An antibody facing this site on 50S ribosomal protein L7ae, from an Erysipelotrichaceae bacterium, has a chemical problem to solve. Charged side chains mingle with exposed aromatic rings and loop backbone, and every polar group covered must be compensated for the water it loses.

Target: MNSSSLQFLGLVKKAGAVVYGDALMESIRNKKVYVVLLSDRASERTKKQIKDKCTFYQIRLFEDVPGEVFTDFSGKTVAAFGIDNQKMASKIVRDEKR

Starting antibody Fv: VH: EVQLVESGGGLVQPGGSLRLSCATSGYITDDYILHWMRQAPGKGLEWVAGIMPGLGLSSYADSVKGRFTISVDKSKNTLYLQMNSLRAEDTAVYYCARQEPRKKKDHIYGIDVWGQGTLVTVSS VL: DIQMTQSPSSLSASVGDRVTITCRASQDILEYLNWYQQKPGKAPKLLIYYTDNLQSGVPSRFSGSGSGTDYTLTISSLQPEDFATYYCQQSYSERLTFGAGTKVEIK

Co-folded model of the target and the binder:
Amino acid sequence: MNSSSLQFLGLVKKAGAVVYGDALMESIRNKKVYVVLLSDRASERTKKQIKDKCTFYQIRLFEDVPGEVFTDFSGKTVAAFGIDNQKMASKIVRDEKR
Amino acid sequence: EVQLVESGGGLVQPGGSLRLSCATSGYITDDYILHWMRQAPGKGLEWVAGIMPGLGLSSYADSVKGRFTISVDKSKNTLYLQMNSLRAEDTAVYYCARQEPRKKKDHIYGIDVWGQGTLVTVSS
Amino acid sequence: DIQMTQSPSSLSASVGDRVTITCRASQDILEYLNWYQQKPGKAPKLLIYYTDNLQSGVPSRFSGSGSGTDYTLTISSLQPEDFATYYCQQSYSERLTFGAGTKVEIK
């Protein structure tokens, strides 16, 4: 991901427009998230699980996102999170299309 | 280049059963979505069922749910469609198709590999 | 399920004409819209994926556009080999649906 998108993810996190942890898989299935980001430091098992769910349910996935993005989720580090705000998700998708 | 070849079509009576096979020339991996599509004579395309083998996740059109079963045998690189309780409206050319894995920074994909189809006729 | 309404159902056009085919979804599909070409007796061929991305090997006279519920396939200069039926298809849901098709006849 480019540096402006990585900085914008900080704003998305501060706005609370994220879904992570136990709720993420259900939100993928129900299409309550528009984009999912997957840490480059996630286990191979977790990477496969997230990729497969996003592929099956047709959710846009950004793989291999730098692991530092995934810190400070309620004081913890997560393997992945989704963006539940359509406008914020669309901005990242458009900026990364280039 | 990956090729898909359907077989197992034919004439069957209403209420009968038939199993379609789709042989692939490449390995079936866990990250592909495999589909059955159909096209009644002179009509448009209709999605029938899809499967992602890695998670055992499958989905069905309402018109076939409970009657048809999609499955994969990875050791034989073969996709199947078990069709039970067949009806006249199931008469169609059946295509298998592969939805390509995510690529180029996880861009959305279309269905780029199709078989040539096998005809199923359900008639008295 | 998401219903796809495709129009027109058929059209006739001359070589060199600009042809436009439209597709409307029953809900916002967030640009998860593909276009296929099918010639008689053949399997469908993917032309355009994700609204406006041209599949490899497809001539540049084909283009797609749209957002929300409304999508368009355009052939900028119709050629004799473009005689076919064209289908739109949404992949917003894992339960895929197709439009009814547009038959293009060359005169």
């Amino acid at each position: 991901m480019n540096s402006s998108s990585l900085q914008f993810l900080g704003l998305v996190k501060k706005a609370g427009a994220v879904v992570y942890g136990d709720a993420l898989m259900e939100s993928i299935r129900n299409k309550k998230v528009y984009v999912v980001l997957l840490s480059d430091r996630a286990s191979e098992r977790t990477k496969k699980q997230i990729k497969d769910k996003c592929t099956f349910y047709q959710i846009r996935l950004f793989e291999d996102v730098p692991g530092e993005v995934f810190t400070d989720f309620s004081g913890k580090t997560v393997a992945a999170f989704g963006i539940d705000n359509q406008k914020m998700a669309s901005k990242i998708v458009r900026d990364e299309k280039r | 280049e990956v090729q898909l070849v359907e077989s197992g079509g034919g004439l069957v009576q209403p209420g009968g059963s038939l199993r379609l096979s789709c042989a692939t020339s490449g390995y079936i991996t866990d990250d592909y979505i495999l589909h059955w599509m159909r096209q009644a004579p002179g009509k448009g395309l209709e999605w029938v069922a899809g499967i992602m083998p890695g998670l055992g996740l499958s989905s069905y059109a309402d018109s076939v749910k409970g009657r048809f079963t999609i499955s994969v045998d990875k050791s034989k690189n073969t996709l199947y469609l078990q069709m039970n309780s067949l009806r006249a409206e199931d008469t169609a050319v059946y295509y298998c198709a592969r939805q390509e894995p995510r690529k180029k920074k996880d861009h959305i994909y279309g269905i780029d590999v199709w078989g040539q189809g096998t005809l199923v006729t359900v008639s008295s | 399920d998401i219903q796809m309404t495709q129009s027109p159902s058929s059209l006739s056009a001359s070589v060199g004409d600009r042809v436009t085919i439209t597709c409307r979804a029953s809900q916002d599909i967030l640009e998860y819209l593909n276009w296929y070409q099918q010639k008689p007796g053949k399997a469908p061929k993917l032309l355009i994926y994700y609204t406006d991305n041209l599949q490899s090997g497809v001539p540049s006279r084909f283009s797609g556009s749209g957002s929300g519920t409304d999508y368009t396939l355009t052939i900028s200069s119709l050629q004799p080999e473009d005689f076919a039926t064209y289908y739109c298809q949404q992949s917003y849901s894992e339960r895929l649906t197709f439009g009814a098709g547009t038959k293009v006849e060359i005169k």

All binding outcomes here rest on predicted structures, and neither structures nor outcomes have been measured. Binder residues carry H: (heavy chain) or L: (light chain), numbered sequentially along each chain; unprefixed residues are the target's. Each variant is built on, and compared with, the best design so far, called the template.

## Variant 1

H:Asp31 in CDR-H1 grazes Asp52 and Thr55, while H:Asp106 in CDR-H3 hydrogen-bonds to Arg60 and the Glu63 backbone. In which direction does H:p.Asp31Gly + H:p.Asp106Gly push binding?

Prediction: Nowhere much, and the template stays. H:Gly31 still grazes Thr55, and H:Gly106 loses the Glu63 bond but holds Arg60 through its own backbone. Both carboxylates seem dispensable.

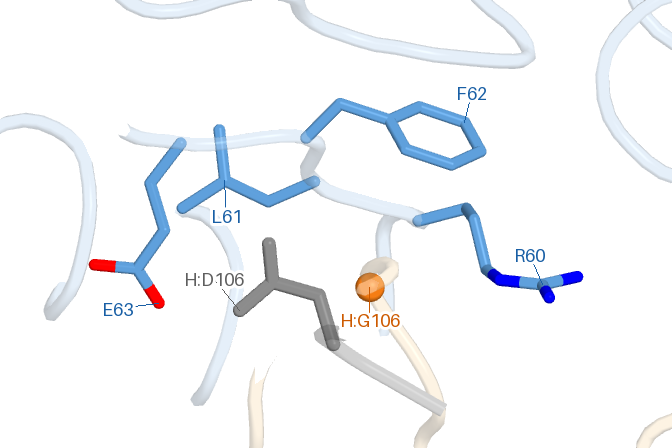
H:p.Asp106Gly near Arg60 and Glu63, with the old side chain gray, the new residue orange and target residues blue. The close-ups each come from a single predicted structure, whose polar contacts are dashed; the text counts only contacts that most of the models share.

## Variant 2

In CDR-H3, H:Arg102 hydrogen-bonds to Thr55 and the Cys54 backbone, and H:Tyr109 brushes Thr55 and Gln58. Judge H:p.Arg102Thr + H:p.Tyr109Phe: does binding drop?

Prediction: No, it holds steady, leaving the template unchanged. H:Thr102 has no lasting contact, but H:Phe109 settles against Thr55 and Gln58, and L:Leu30 meets Ser90. New packing may offset the lost bonds.

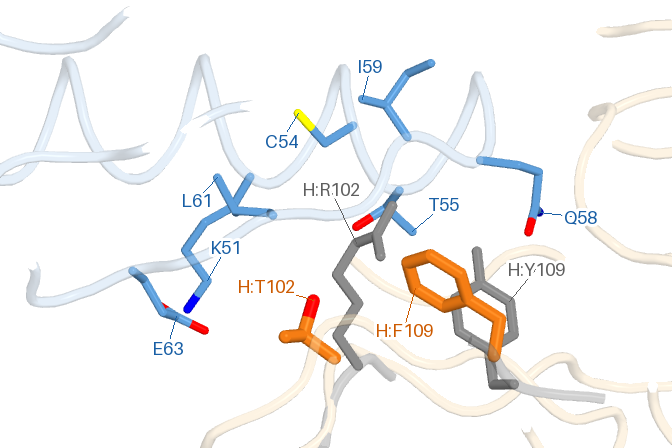
H:p.Arg102Thr + H:p.Tyr109Phe near Cys54, Thr55 and Gln58.

## Variant 3

H:Gly54 in CDR-H2 has no regular partner, and L:Ser91 in CDR-L3 skims Gln58. With H:p.Gly54Lys + L:p.Ser91Thr, would the complex be more or less stable?

Prediction: Less stable, so both are discarded. No reliable binding geometry emerges. Lysine might strain a loop that needs glycine, or repel nearby Lys48, but the threonine could also be responsible.

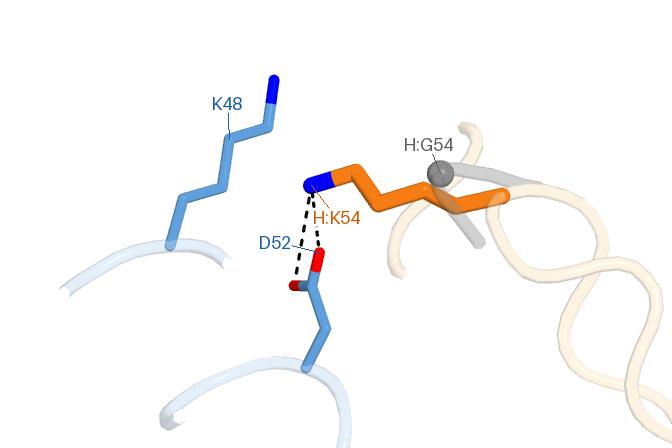
H:p.Gly54Lys near Lys48 and Asp52.

## Variant 4

H:Arg102 bonds to Cys54 and Thr55, and L:Ser91 lies at the edge of Gln58. State whether H:p.Arg102Tyr + L:p.Ser91Ala is favourable or unfavourable for binding.

Prediction: Neither; it looks neutral and is not kept. H:Tyr102 hydrogen-bonds to Arg60 and the Leu61 backbone and leans on Leu61, apparently an even trade. L:Ala91 skims Gln58 as serine does.

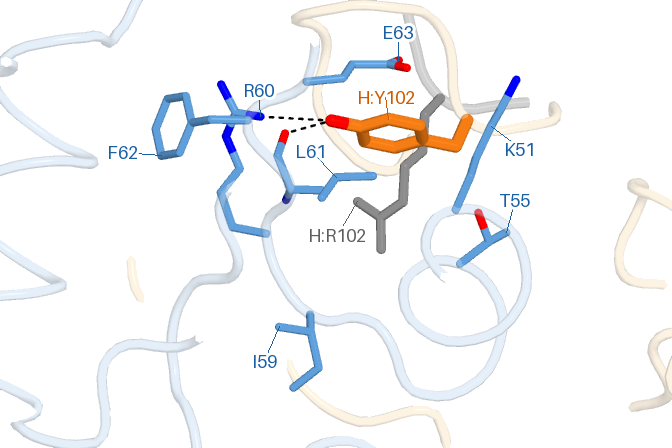
H:p.Arg102Tyr near Thr55, Arg60 and Leu61.

## Variant 5

H:Ile33 in CDR-H1 rests on Thr55, and H:Leu57 in CDR-H2 on Lys53 and Phe56, all on one target helix. Which way does H:p.Ile33Val + H:p.Leu57Glu move binding?

Prediction: Upward, and this becomes the template. H:Glu57 forms a salt bridge with Lys53, hydrogen-bonds to Tyr57 and lies against both aromatic rings. H:Val33 and H:Leu55 now meet Phe56. Glutamate plausibly fits because its methylenes pack while its tip pairs with polar groups, though valine may share the credit.

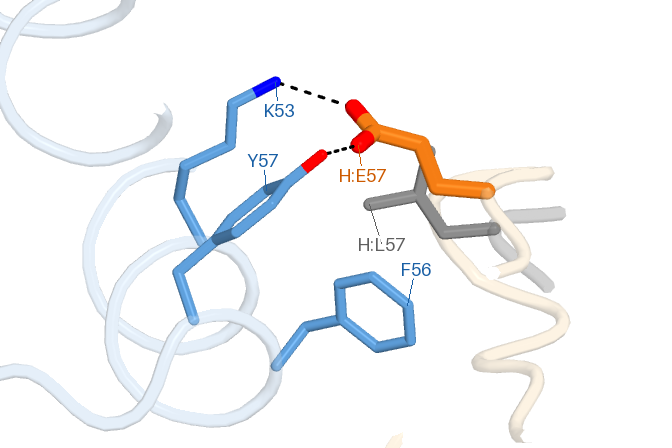
H:p.Leu57Glu near Lys53, Phe56 and Tyr57.

## Variant 6

H:Met52 in CDR-H2 nestles against Asp52, Thr55 and Phe56; L:Tyr32 in CDR-L1 hydrogen-bonds to the Arg60 backbone. Judge H:p.Met52Lys + L:p.Tyr32Glu: does binding drop?

Prediction: Yes, steeply, and the template stands. The complex has no dependable arrangement. Burying a charge against Phe56 is a plausible cost even with Asp52 nearby, although the two mutations are not separated.

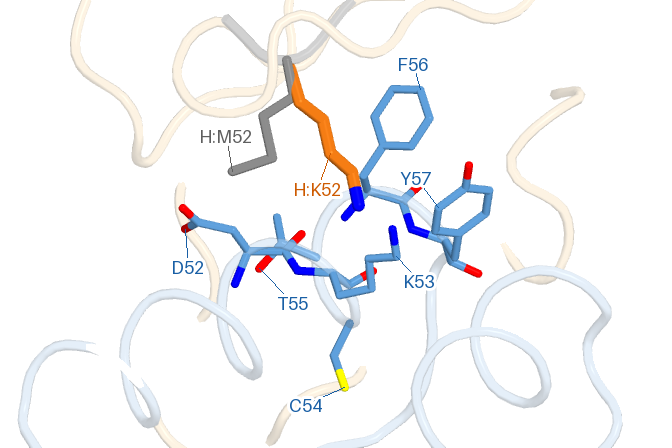
H:p.Met52Lys, laid onto the template's pose, near Asp52, Thr55 and Phe56.

## Variant 7

H:Arg102 now bonds to Thr55 and the backbones of Cys54 and Ile59, and L:Tyr32 to the Arg60 backbone. Would H:p.Arg102Asn + L:p.Tyr32Asp make the complex more or less stable?

Prediction: About equally stable, so nothing carries forward. H:Asn102 loses contact and L:Asp32 only brushes Gln58. L:Leu30 gains Ser90, while the L:Glu31 salt bridge to Lys97 disappears. Tolerance of an acid at L:32 points toward H:Lys52 as the previous variant's larger problem.

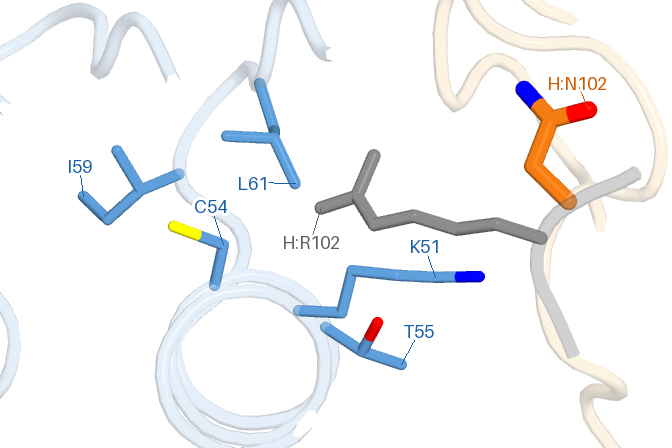
H:p.Arg102Asn near Cys54, Thr55 and Ile59.

## Variant 8

H:Val33 sits against Phe56, and L:Ser93 in CDR-L3 lightly touches Lys31 and Gln58. State whether H:p.Val33Glu + L:p.Ser93Arg is favourable or unfavourable for binding.

Prediction: Strongly unfavourable, and both are dropped. The model finds no convincing placement. A carboxylate against Phe56 or an arginine beside Lys31 could each be costly.

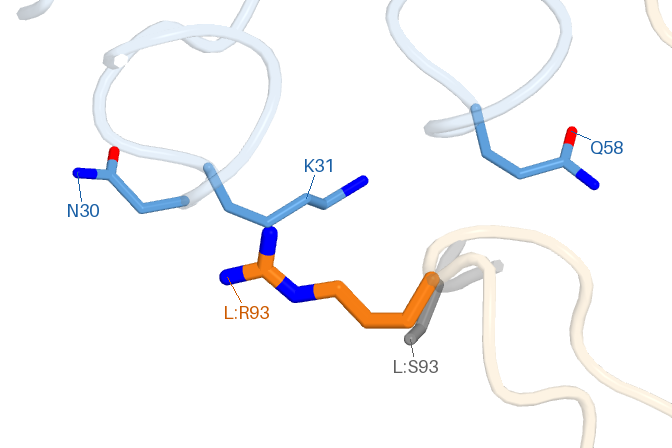
L:p.Ser93Arg, laid onto the template's pose, near Lys31 and Gln58.

## Variant 9

L:Asp28 in CDR-L1 hydrogen-bonds to Gln86, and L:Glu94 in CDR-L3 lies across Phe56 and Tyr57. In which direction does L:p.Asp28Tyr + L:p.Glu94Lys push binding?

Prediction: Downward; the template remains. L:Tyr28 contacts Gln86 without the bond, L:Lys94 keeps only Tyr57, and H:Arg102 loses its Cys54 backbone bond. Shifting the binder's charge toward positive may suit this lysine-rich surface poorly.

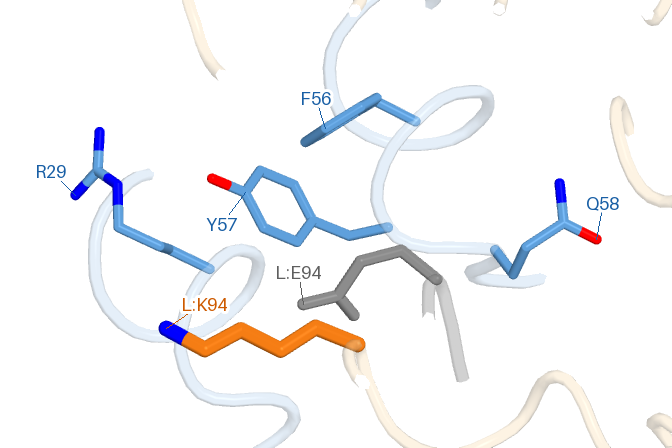
L:p.Glu94Lys near Arg29, Phe56 and Tyr57.

## Variant 10

H:Glu57 engages Lys53, Phe56 and Tyr57, while H:Arg102 engages Cys54, Thr55 and Ile59. Judge H:p.Glu57Gly + H:p.Arg102Gln: does binding drop?

Prediction: Yes, it drops, and neither is retained. H:Gly57 scarcely reaches Phe56 and H:Gln102 has no stable partner; a salt bridge from H:Asp30 to Lys48 does not compensate. Since other replacements of H:Arg102 are tolerated, losing glutamate is the likelier cause.

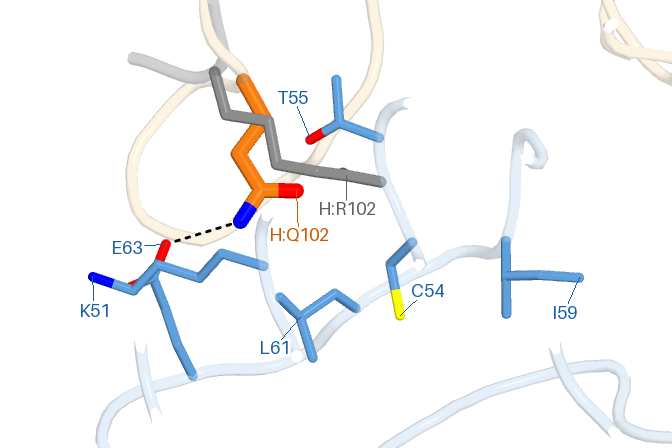
H:p.Arg102Gln near Cys54, Thr55 and Ile59.

## Variant 11

H:Glu57 pairs with Lys53 and Tyr57, the H:Asp106 backbone bonds to Arg60, and L:Leu30 in CDR-L1 touches Gln86. With H:p.Glu57Asn + H:p.Asp106Gly + L:p.Leu30Tyr, would the complex be more or less stable?

Prediction: Less stable, so the template holds. The binding mode becomes uncertain. Glycine at H:106 is tolerated in variant 1, so suspicion falls on the shorter, uncharged H:Asn57 or the bulkier L:Tyr30.

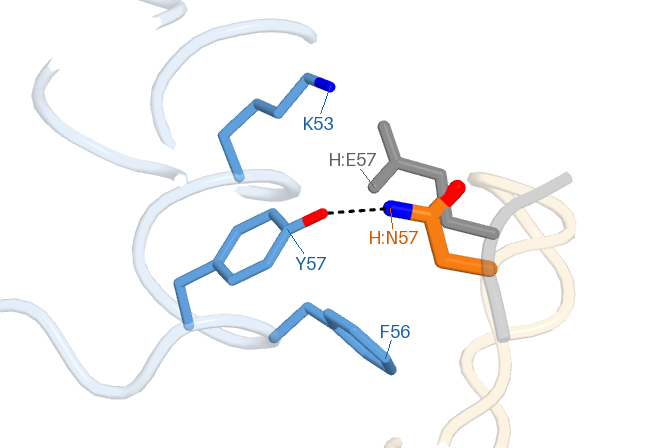
H:p.Glu57Asn near Lys53, Phe56 and Tyr57.

## Variant 12

L:Tyr32 bonds to the Arg60 backbone, and L:Glu94 covers Phe56 and Tyr57. State whether L:p.Tyr32Asn + L:p.Glu94Gln is favourable or unfavourable for binding.

Prediction: Favourable, and both enter the template. L:Asn32 makes no persistent contact, L:Gln94 retains Tyr57, H:Tyr109 gains Gln58, and L:Glu31 loses its bridge to Lys97. These contacts do not readily explain the gain, though a neutral amide may cost less to desolvate beside a ring.

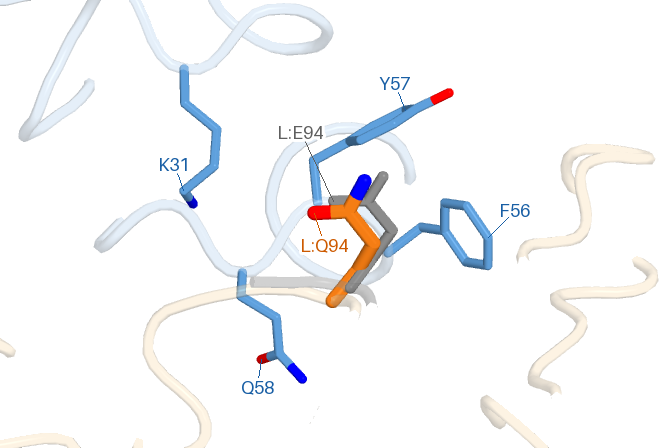
L:p.Glu94Gln near Phe56 and Tyr57.

## Variant 13

L:Glu31 in CDR-L1 just reaches Arg94. L:Tyr92 in CDR-L3 leans on Lys31 and bonds to it through its own backbone. Which way does L:p.Glu31Leu + L:p.Tyr92Asn move binding?

Prediction: Sharply upward, giving a new template. L:Leu31 packs against Val93 and Lys97, and L:Asn92 preserves the backbone bond. H:Asp106 loses its packing and salt bridge with Arg60, and L:Asp28 its bond to Gln86. Covering valine and the lysine's hydrocarbon stem probably outweighs those losses, although leucine is not tested alone.

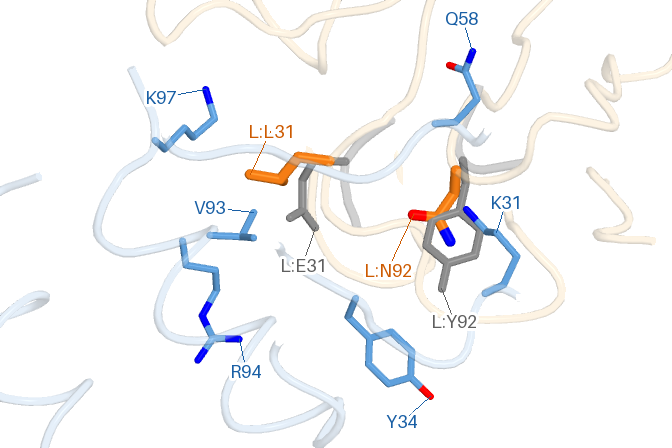
L:p.Tyr92Asn + L:p.Glu31Leu near Lys31, Val93 and Lys97.

## Variant 14

H:Met52 contacts Asp52, Thr55 and Phe56, and H:Tyr109 rests on Thr55 and Gln58. Judge H:p.Met52Leu + H:p.Tyr109Asn: does binding drop?

Prediction: No, it stays level, and the template is unchanged. H:Leu52 keeps methionine's partners, suggesting that a similar hydrophobe suffices. H:Asn109 disengages and H:Val33 leaves Phe56. Elsewhere, H:Arg102 bonds to Thr55 and the H:Lys105 backbone to Arg60, while H:Asp106 nears the like-charged Glu63.

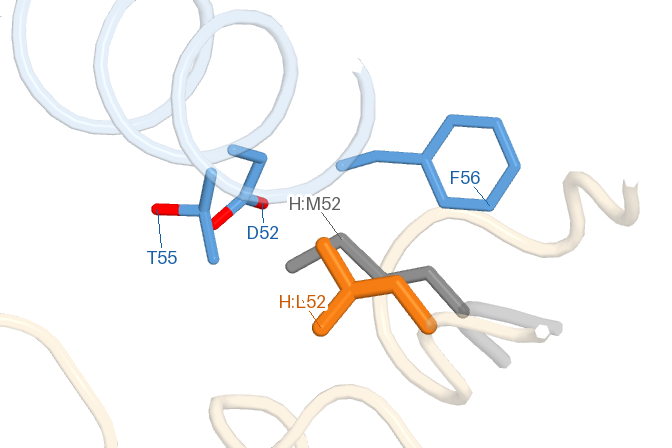
H:p.Met52Leu near Asp52, Thr55 and Phe56.

## Variant 15

In CDR-H3, H:Asp106 now lacks a steady partner, H:His107 touches Leu61 and bonds to Glu63, and H:Tyr109 contacts Thr55 and Gln58. Would H:p.Asp106Val + H:p.His107Asn + H:p.Tyr109Asn make the complex more or less stable?

Prediction: More stable, and all three join the template. H:Asn107 hydrogen-bonds to the Ile59 and Leu61 backbones and packs against Arg60 and Leu61. H:Val106 grazes Arg60 and H:Asn109 disengages, while H:Ile108 gains Gln58 and Ile59, and H:Arg102 meets Glu63. An amide, both donor and acceptor, plausibly suits exposed backbone; removing an acid near Glu63 may also help.

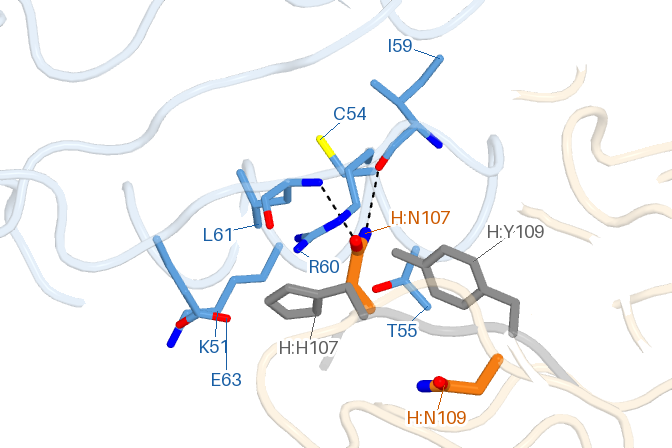
H:p.His107Asn + H:p.Tyr109Asn near Thr55, Ile59, Arg60 and Leu61.

## Variant 16

H:Val33 contacts Thr55 and Phe56, L:Asp28 skims Gln86 and Ser90, and L:Ser93 skims Lys31 and Gln58. State whether H:p.Val33Met + L:p.Asp28Asn + L:p.Ser93Thr is favourable or unfavourable for binding.

Prediction: Neither, so none is adopted. H:Met33 keeps Phe56, L:Asn28 meets Gln86 and bonds to Ser90, and L:Thr93 rests on Lys31. H:Glu57 no longer packs against Tyr57, so modest gains and losses may cancel.

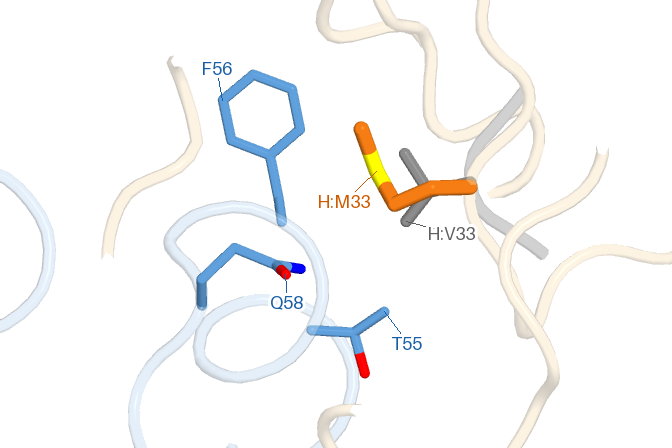
H:p.Val33Met near Thr55 and Phe56.

## Variant 17

H:Leu55 in CDR-H2 covers Asp52, Lys53 and Phe56, and H:Arg102 now forms a salt bridge with Glu63. In which direction does H:p.Leu55Phe + H:p.Arg102Gly push binding?

Prediction: It stays put, as does the template. H:Phe55 adds Tyr57, while H:Gly102 is out of contact. H:Val33 leaves Phe56, and H:Glu57 loses its Lys53 bridge and Tyr57 packing. The larger ring seems to substitute for its neighbours' contacts.

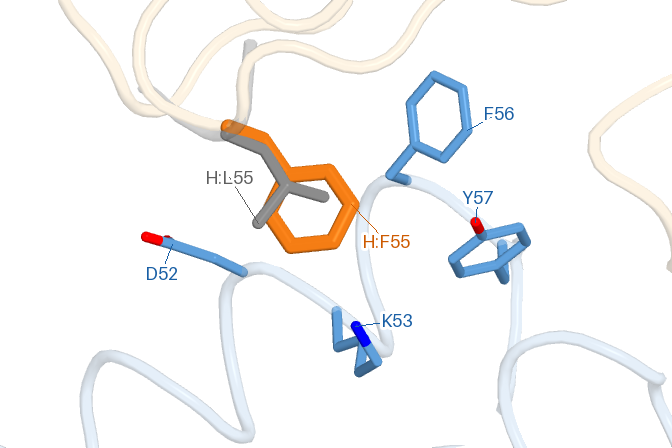
H:p.Leu55Phe near Asp52, Lys53, Phe56 and Tyr57.

## Variant 18

H:Ser59 in CDR-H2 brushes Phe56. L:Tyr50 in CDR-L2 hydrogen-bonds to Arg60, lies against Lys97 and bonds to it through its own backbone. Judge H:p.Ser59Val + L:p.Tyr50Leu: does binding drop?

Prediction: Yes, it falls, and the template stays. L:Leu50 retains only the backbone bond, and H:Val33 loses Thr55. New contacts from H:Val59 to Phe56, L:Leu31 to Arg94 and the L:Ser91 backbone to Gln58 do not compensate. Tyrosine's ring and hydroxyl are probably missed, though valine may contribute.

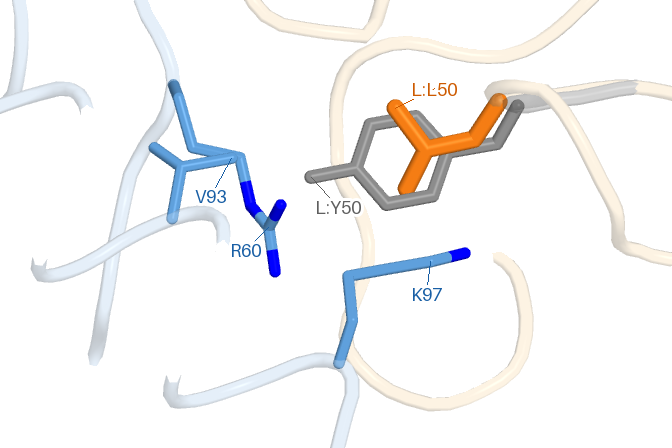
L:p.Tyr50Leu near Arg60, Val93 and Lys97.

## The resulting design

Variant 15 is the best overall, combining its mutations with those of variants 5, 12 and 13. It has a confidently modelled interface and is predicted to bind far better than the starting antibody.

Sequence: VH: EVQLVESGGGLVQPGGSLRLSCATSGYITDDYVLHWMRQAPGKGLEWVAGIMPGLGESSYADSVKGRFTISVDKSKNTLYLQMNSLRAEDTAVYYCARQEPRKKKVNINGIDVWGQGTLVTVSS VL: DIQMTQSPSSLSASVGDRVTITCRASQDILLNLNWYQQKPGKAPKLLIYYTDNLQSGVPSRFSGSGSGTDYTLTISSLQPEDFATYYCQQSNSQRLTFGAGTKVEIK

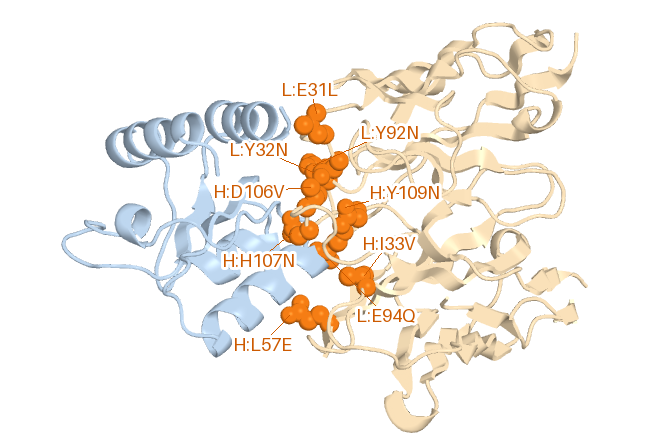
The final complex, with the target pale blue, the binder pale orange and side chains that differ from the start as orange spheres.

On the helix bearing Thr55 and Phe56, the predictions favour hydrophobic side chains at H:33, H:52 and H:55, bordered by glutamate at H:57 for Lys53 and Tyr57, and neutral glutamine at L:94. Along the Gln58 to Leu61 loop, they favour asparagine at H:107 to pair with backbone, with H:Ile108 packing alongside. At Val93 and Lys97 they favour leucine at L:31, supported by the L:Asp52 salt bridge and by L:Tyr50, which also reaches Arg60. Position H:102 accepts varied side chains, and L:92 holds Lys31 through backbone without needing a ring.

Because the mutations come in groups, the cautions are inferences. The predictions favour avoiding charges at H:33 and H:52, new positive residues at H:54, L:93 and L:94, short side chains at H:57, and loss of the tyrosine at L:50.